The target was the KH type-2 domain of the GTPase Era from Tropheryma whipplei.

Target sequence: LEQEIPHSLLVEVEEILTDSNRVFIHANLYVERNSQKMIVLGKGGRTIKNISITSRLAIESFLGKKVYLRLIVKVVK

Starting nanobody, numbered sequentially along the chain: QLQLVESGGGLVQAGGSMRLSCAASRNIRGYGLGWHRQAPGKQRELVAKITMSVADYADSVKGRFTISRDNTKNTVYLQMNSLKVEDTAVYYCAAVNFVSGQHYWGQGTQVTVSS

Computed backbone of the complex, before any changes:
Amino acid sequence: LEQEIPHSLLVEVEEILTDSNRVFIHANLYVERNSQKMIVLGKGGRTIKNISITSRLAIESFLGKKVYLRLIVKVVK
Amino acid sequence: QLQLVESGGGLVQAGGSMRLSCAASRNIRGYGLGWHRQAPGKQRELVAKITMSVADYADSVKGRFTISRDNTKNTVYLQMNSLKVEDTAVYYCAAVNFVSGQHYWGQGTQVTVSS
Repeated sequence: LEQEIPHSLLVEVEEILTDSNRVFIHANLYVERNSQKMIVLGKGGRTIKNISITSRLAIESFLGKKVYLRLIVKVVK
Repeated sequence: QLQLVESGGGLVQAGGSMRLSCAASRNIRGYGLGWHRQAPGKQRELVAKITMSVADYADSVKGRFTISRDNTKNTVYLQMNSLKVEDTAVYYCAAVNFVSGQHYWGQGTQVTVSS
């Protein structure tokens, strides 16, 4: 994802909540155009869902805790 | 892509202190950061990790090592106190992107603790 649309993608982490067992991450992905948003979301939200699952598992591997990841795609106005 | 460059390693006497730095090539606010180490003949192991504000440590370094991050300088630090010969290793800076889950590693810096 990052290498495919690196210049169009800004990432802003809104919130990180951590306790002994879990990490909750809420992040916004900013794209420049609606067409890019549709690509990142994919048909029926399938692409962003797959990204979220892959990302969650990788973050869990890094942190050693359960991770709940919320990704929101927004268009920069 | 994110590049990580460690510095501050070297030779230190047991009981001494050392501070490692890791400079990132871009803004680190969207990343989890950590330090790992690999001693000769052993597998790489976690030393410390930090989210935005919460740090966790391996049992072997608790109370002796402190991880911190300075988002304005895009730098993560490892303060190592009360060093032991067993802390001798190559220390690697690591990051995970909180959106993509991509992992990044530095090239490592050697820390040698002599008795």

All structures and binding changes here were predicted by a computational model, not observed in experiments.

## Candidate 1

The nanobody first received Arg26Tyr+Gly30Tyr+Met52Thr+Ser100His, spanning all three CDR loops. The start had no reliable pose from which to read contacts. This candidate was superior by the score and became the running best.

In CDR1, Tyr30 lay against target Val11, Glu12 and Val13 and hydrogen-bonded to the Val11 backbone, while Tyr26 found no steady partner. Thr52 met target Ile16, and the His100 backbone hydrogen-bonded to target Ser55. An aromatic ring replacing glycine plausibly helped cover the target strand, though no swap was isolated.

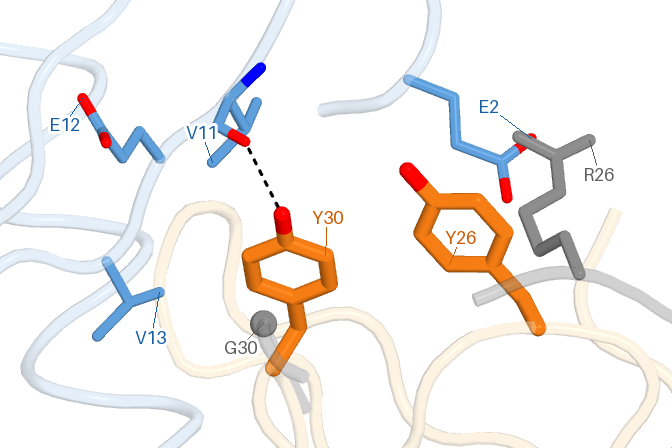
Gly30Tyr and Arg26Tyr are shown with old side chains in gray, new ones in orange, and target Glu2, Val11, Glu12 and Val13 in blue. These views use one predicted model apiece and draw its polar contacts as dashes; a bond that most other predictions lack is treated as absent in the text.

## Candidate 2

Leu33Asp+His100Tyr changed a CDR1 leucine that grazed target Phe62 and the CDR3 histidine bonded to target Ser55. The pair was predicted to destabilize the complex greatly, and no dependable pose remained. A carboxylate near a hydrophobic ring may have been costly, although the tyrosine could also have contributed.

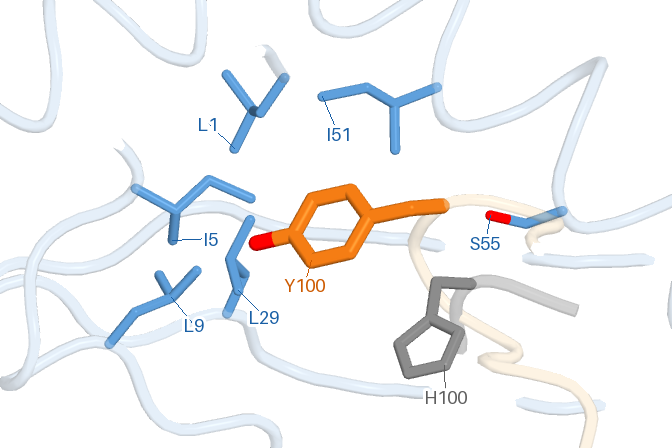
His100Tyr is shown with target Ile5, Leu9, Ile51 and Ser55.

## Candidate 3

Next came Gly32Ala+Phe98Met+His100Thr+Gly101Asn. In CDR3, Phe98 had rested on target Ile16 and Ile25, His100 had bonded to target Ser55, and Gly101 had skimmed the same helix. Gly32 in CDR1 had brushed target Phe62.

The result was far inferior by the score and could not be placed reliably. The glycine sites perhaps lacked room for side chains.

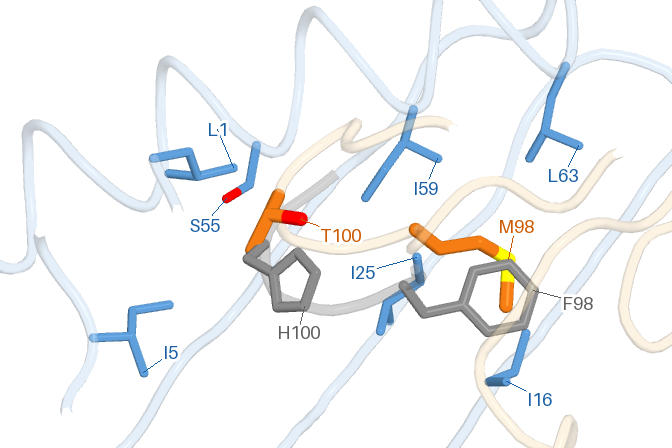
Phe98Met and His100Thr are overlaid on the earlier pose, with target Ile16, Ile25 and Ser55.

## Candidate 4

Val96Ala+Asn97Gln+Phe98Ile+Gly101Arg lay entirely within CDR3. Val96 had sat against target Ile59 and Phe62, and Phe98 against target Ile16 and Ile25, while Asn97 and Gly101 had only brushed the helix.

A large destabilization of the complex was predicted, with the pose unresolved. Trimming the valine may have cost hydrophobic contact, but the other swaps clouded that reading.

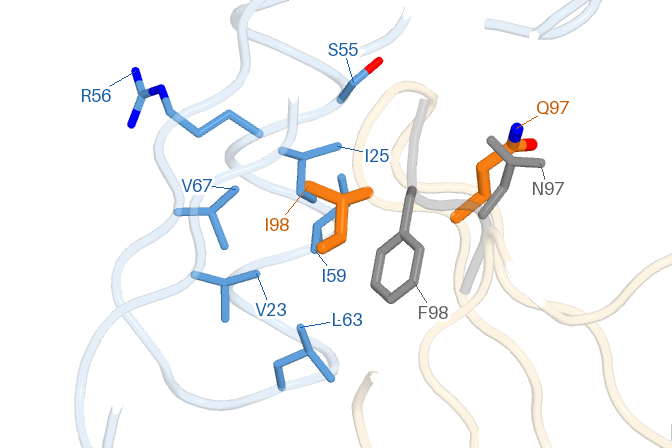
Phe98Ile and Asn97Gln are overlaid on the earlier pose, with target Val23, Ile25 and Ile59.

## Candidate 5

Phe98Leu+His100Ser replaced the CDR3 ring touching target Ile16 and Ile25 and restored the original serine opposite target Ser55. It was predicted to stabilize the complex greatly and became the running best.

Leu98 kept the contact with target Ile25, and Ser100 kept the backbone hydrogen bond. Nanobody Val99 traded target Leu71 for Ala27, Tyr30 lost target Glu12, and Thr51 lost its hydrogen bond to target Thr18. The smaller side chains may have let CDR3 settle better against the target strands, though neither swap could be credited alone.

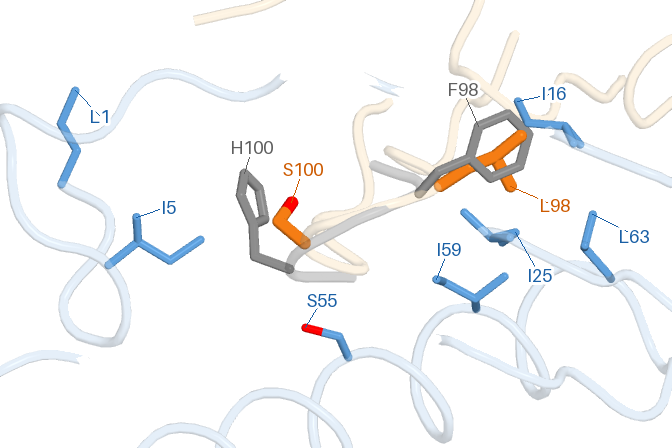
Phe98Leu and His100Ser are shown with target Ile16, Ile25 and Ser55.

## Candidate 6

In CDR2, Thr52Tyr+Val54Asn altered residues that leaned on target Ile16 and Thr18, respectively. By the score, it was far inferior to the running best.

Tyr52 still reached target Ile16, while Asn54 hydrogen-bonded to target Lys65 instead of covering Thr18. That bond may not have repaid the lost packing and the cost of stripping water from an amide, or the tyrosine may have fitted poorly.

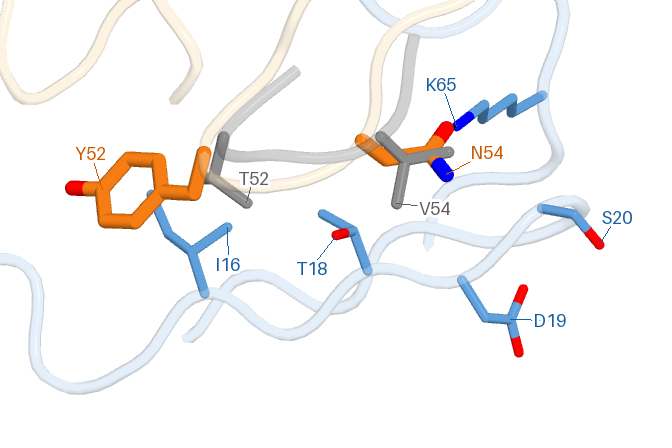
Val54Asn and Thr52Tyr are shown with target Ile16, Thr18 and Lys65.

## Candidate 7

Ala94Val+Val96Pro+Ser100Arg+Tyr104Phe ran along CDR3. Ala94 and Val96 had shared target Phe62, Ser100 had bonded to target Ser55, and Tyr104 had grazed target Glu2.

The set was predicted to destabilize the complex severely and gave no trustworthy pose. Proline could have distorted the backbone, or the larger residues at 94 and 100 could have crowded the helix.

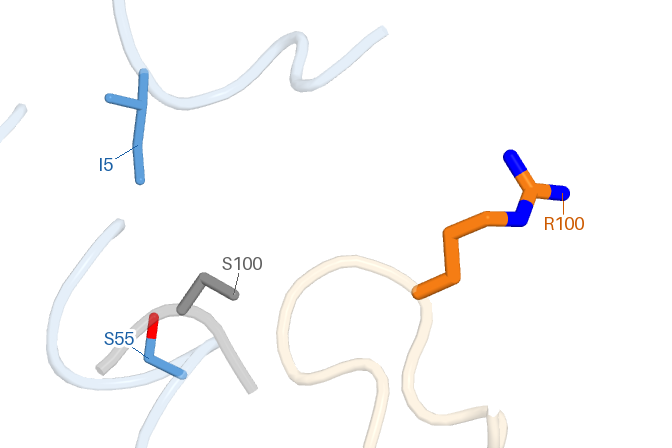
Ser100Arg is overlaid on the earlier pose, with target Ile5 and Ser55.

## Candidate 8

Thr51Val+Val96Ile changed a CDR2 contact with target Thr18 and Leu63 and the CDR3 contact with target Ile59 and Phe62. It was about level by the score, so neither swap was carried forward.

Val51 kept both partners, and Ile96 added target Leu63. Nanobody Leu98 gained target Ile16, but His103 lost its hydrogen bond to the target Ala58 backbone. Gains and losses may have cancelled.

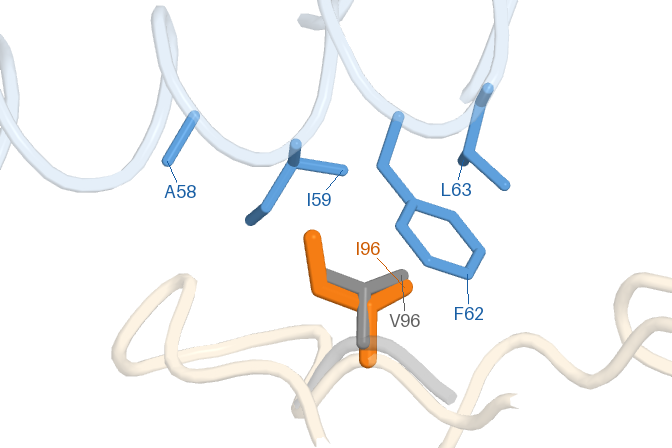
Val96Ile is shown with target Ala58, Ile59, Phe62 and Leu63.

## Candidate 9

Leu33Tyr+Val54Asn+Val99Leu+His103Tyr involved all three loops. Leu33 had grazed target Phe62, Val54 had covered target Thr18, and Val99 had met target Val11, Ala27 and Ser55. His103 had engaged target Ala58 and Phe62.

This candidate was far inferior by the score, and its placement was uncertain. Three side chains grew, so crowding was plausible, and Val54Asn had already featured in one loss.

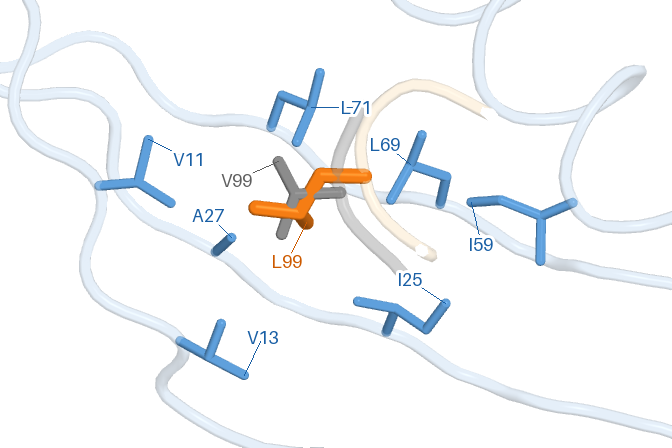
Val99Leu is overlaid on the earlier pose, with target Val11, Ala27 and Leu71.

## Candidate 10

Asp56Ser+Ala94Val+Val96Ala+Ser100Arg changed the CDR2 aspartate salt-bridged to target Lys65, plus three CDR3 residues lining target Ser55, Ile59 and Phe62. The prediction was a strongly destabilized complex with no settled pose. Removing the charge pair while reshaping the helix contacts probably disturbed too much at once.

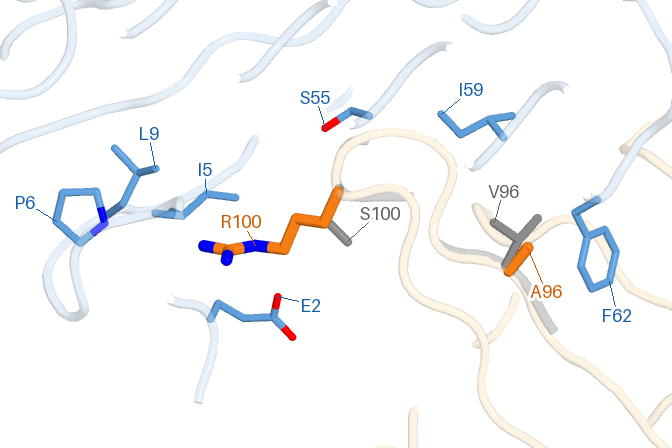
Val96Ala and Ser100Arg are overlaid on the earlier pose, with target Ser55, Ile59 and Phe62.

## Candidate 11

In Leu33Phe+Asp56Pro+Val96Gly+Ser100Gly, the outgoing leucine and valine had bordered target Phe62, the aspartate had paired with target Lys65, and the serine had bonded to target Ser55.

It proved far inferior by the score, with no reliable contacts to inspect. Two glycines may have loosened CDR3, on top of losing a hydrophobic side chain and a charge.

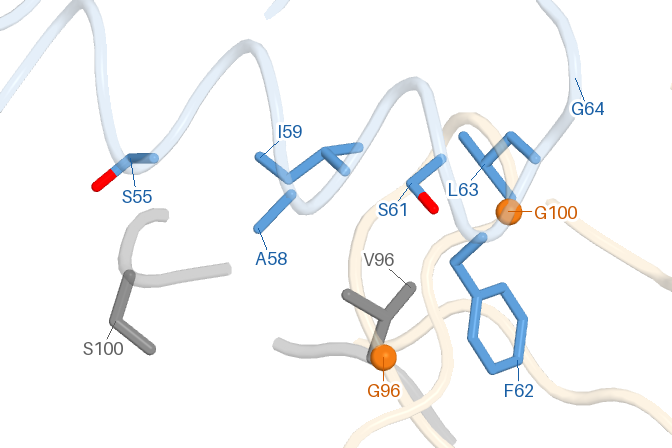
Val96Gly and Ser100Gly are overlaid on the earlier pose, with target Ser55, Ile59 and Phe62.

## Candidate 12

Gly32Phe+Gly34Ile+Thr51Ser+Val99Leu replaced two CDR1 glycines lying just within reach of target Phe62. Thr51 had touched target Thr18 and Leu63, and Val99 had nestled against target Val11 and Ala27.

These swaps were predicted to destabilize the complex sharply, leaving its geometry undefined. Bulk at the glycine sites may have blocked the helix's approach, though leucine at 99 was again a suspect.

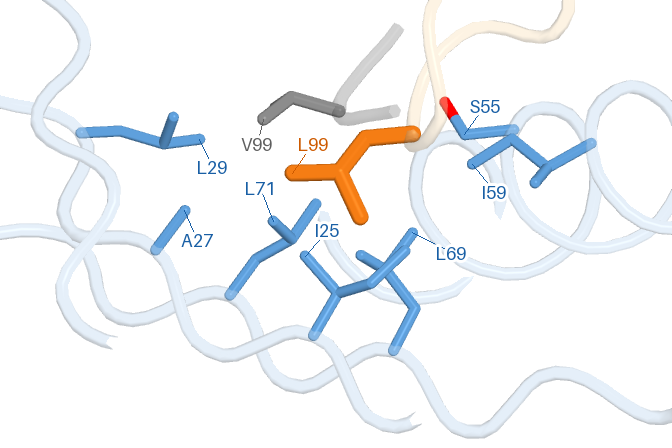
Val99Leu is overlaid on the earlier pose, with target Ile25, Ala27 and Leu29.

## Candidate 13

Tyr30Val+His103Tyr altered two rings. Tyr30 had covered target Val13 and Ile16, while His103 had rested on target Phe62 and bonded to the Ala58 backbone.

The pair was far inferior by the score and yielded no convincing pose. Valine may have been too short to reach the strand, and tyrosine too long to reproduce histidine's hydrogen bond.

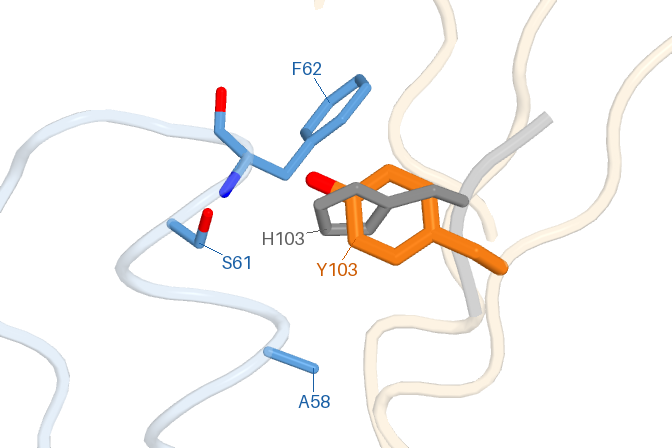
His103Tyr is shown with target Ala58, Ser61 and Phe62.

## Candidate 14

Val96Trp changed only the CDR3 valine seated on target Ile59 and Phe62. Alone, it was predicted to destabilize the complex greatly. No reliable pose emerged, probably because the indole was too large for a site that had accommodated valine and isoleucine.

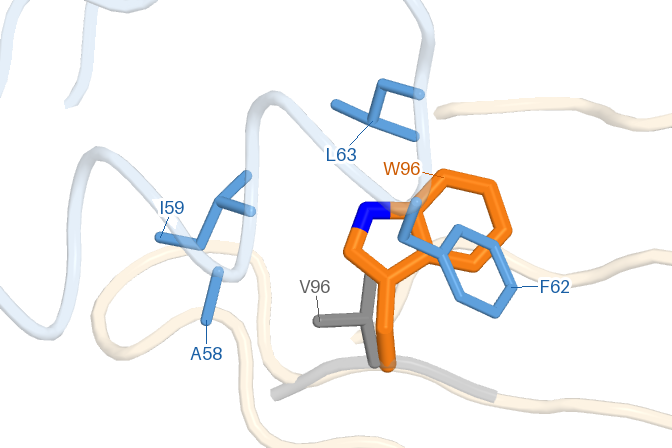
Val96Trp is overlaid on the earlier pose, with target Ile59, Phe62 and Leu63.

## Candidate 15

Val96Leu+Ser100Arg revisited that valine along with the serine bonded to target Ser55. By the score it was far inferior, and it could not be positioned with confidence.

Leucine lacks the beta branch of valine and isoleucine, so shape may have mattered. However, every candidate carrying Arg100 had fared badly, and either swap could have been responsible.

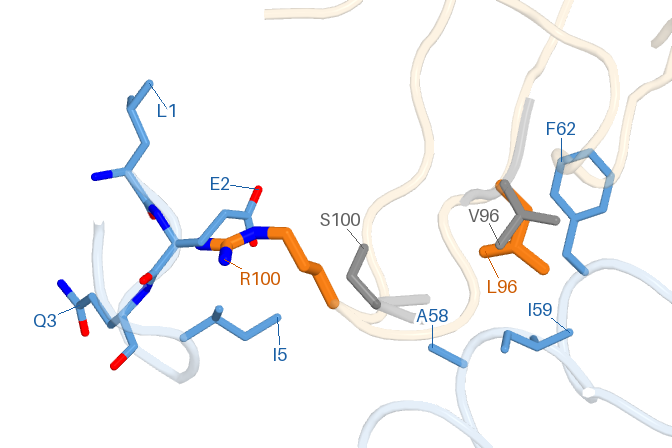
Val96Leu and Ser100Arg are overlaid on the earlier pose, with target Glu2, Ile5, Ile59 and Phe62.

## Candidate 16

Asn97Asp changed a CDR3 residue that made only glancing contact with target Ile59. A large destabilization of the complex was predicted, and the pose became indeterminate.

That slight contact did not explain the result. The amide may have supported the loop's shape, or the new charge may have been poorly tolerated near a hydrophobic surface.

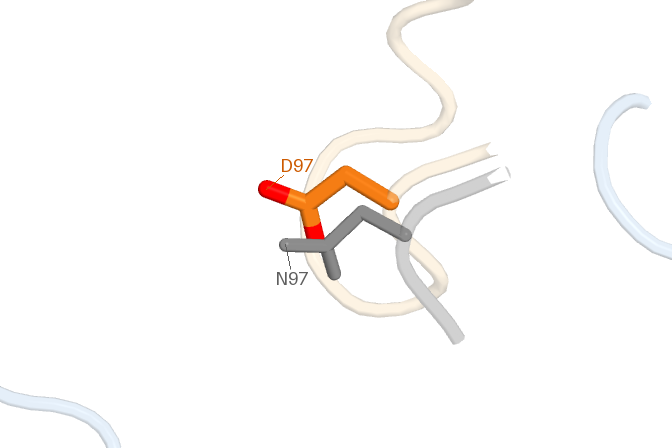
Asn97Asp is overlaid on the earlier pose, with no target residue close enough to draw.

## Candidate 17

Thr51Val, this time alone, replaced a hydroxyl with a methyl where CDR2 met target Thr18 and Leu63. It was superior by the score and became the running best.

Val51 kept the same partners. The hydroxyl had lost its bond to the target in candidate 5, so a nonpolar group of similar size probably suited the site better. The result also suggested that Val96Ile had offset this benefit in candidate 8.

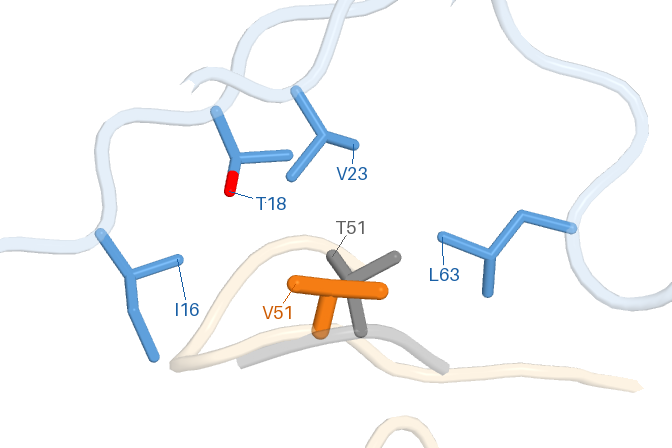
Thr51Val is shown with target Ile16, Thr18, Val23 and Leu63.

## What the predictions favored

Candidate 17 was the best overall, far superior to the start by the score and with a confidently modelled interface. It carried Arg26Tyr+Gly30Tyr+Thr51Val+Met52Thr+Phe98Leu.

Final sequence: QLQLVESGGGLVQAGGSMRLSCAASYNIRYYGLGWHRQAPGKQRELVAKIVTSVADYADSVKGRFTISRDNTKNTVYLQMNSLKVEDTAVYYCAAVNLVSGQHYWGQGTQVTVSS

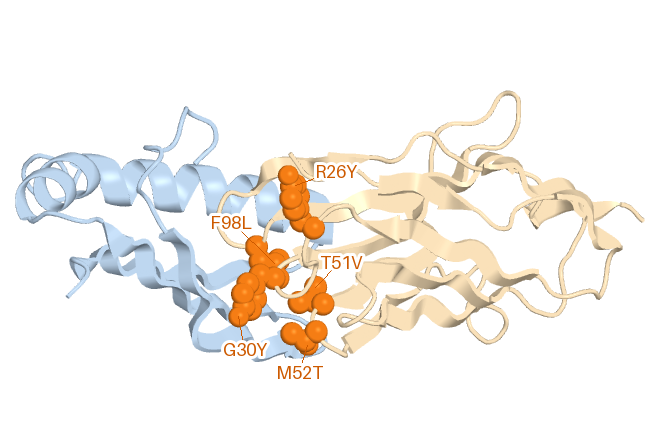
The final complex is shown with the target in pale blue, the nanobody in pale orange, and side chains differing from the start as orange spheres.

The predictions favored compact, mostly nonpolar side chains. Nanobody Ala94 and Val96 covered the target helix around Ile59 and Phe62, while Leu98 and Val99 reached the target strands at Ile16, Ile25, Val11 and Ala27. Nanobody Val51, Thr52 and Val54 covered the patch of target Ile16, Thr18 and Leu63, and an aromatic Tyr30 lay on target Val13.

Polar contacts completed the site. Nanobody Asp56 supplied a negative charge for target Lys65, Lys49 and His103 hydrogen-bonded to the target backbone at Leu63 and Ala58, and the backbones of Val99 and a small Ser100 bonded to target Ser55.

The clearest things to avoid in the nanobody were tryptophan at 96 and aspartate at 97. Combined swaps also argued, less firmly, against shrinking Val96, enlarging residues 32 to 34, 94, 99 or 103, placing asparagine at 54 or arginine at 100, and giving up the Asp56 salt bridge.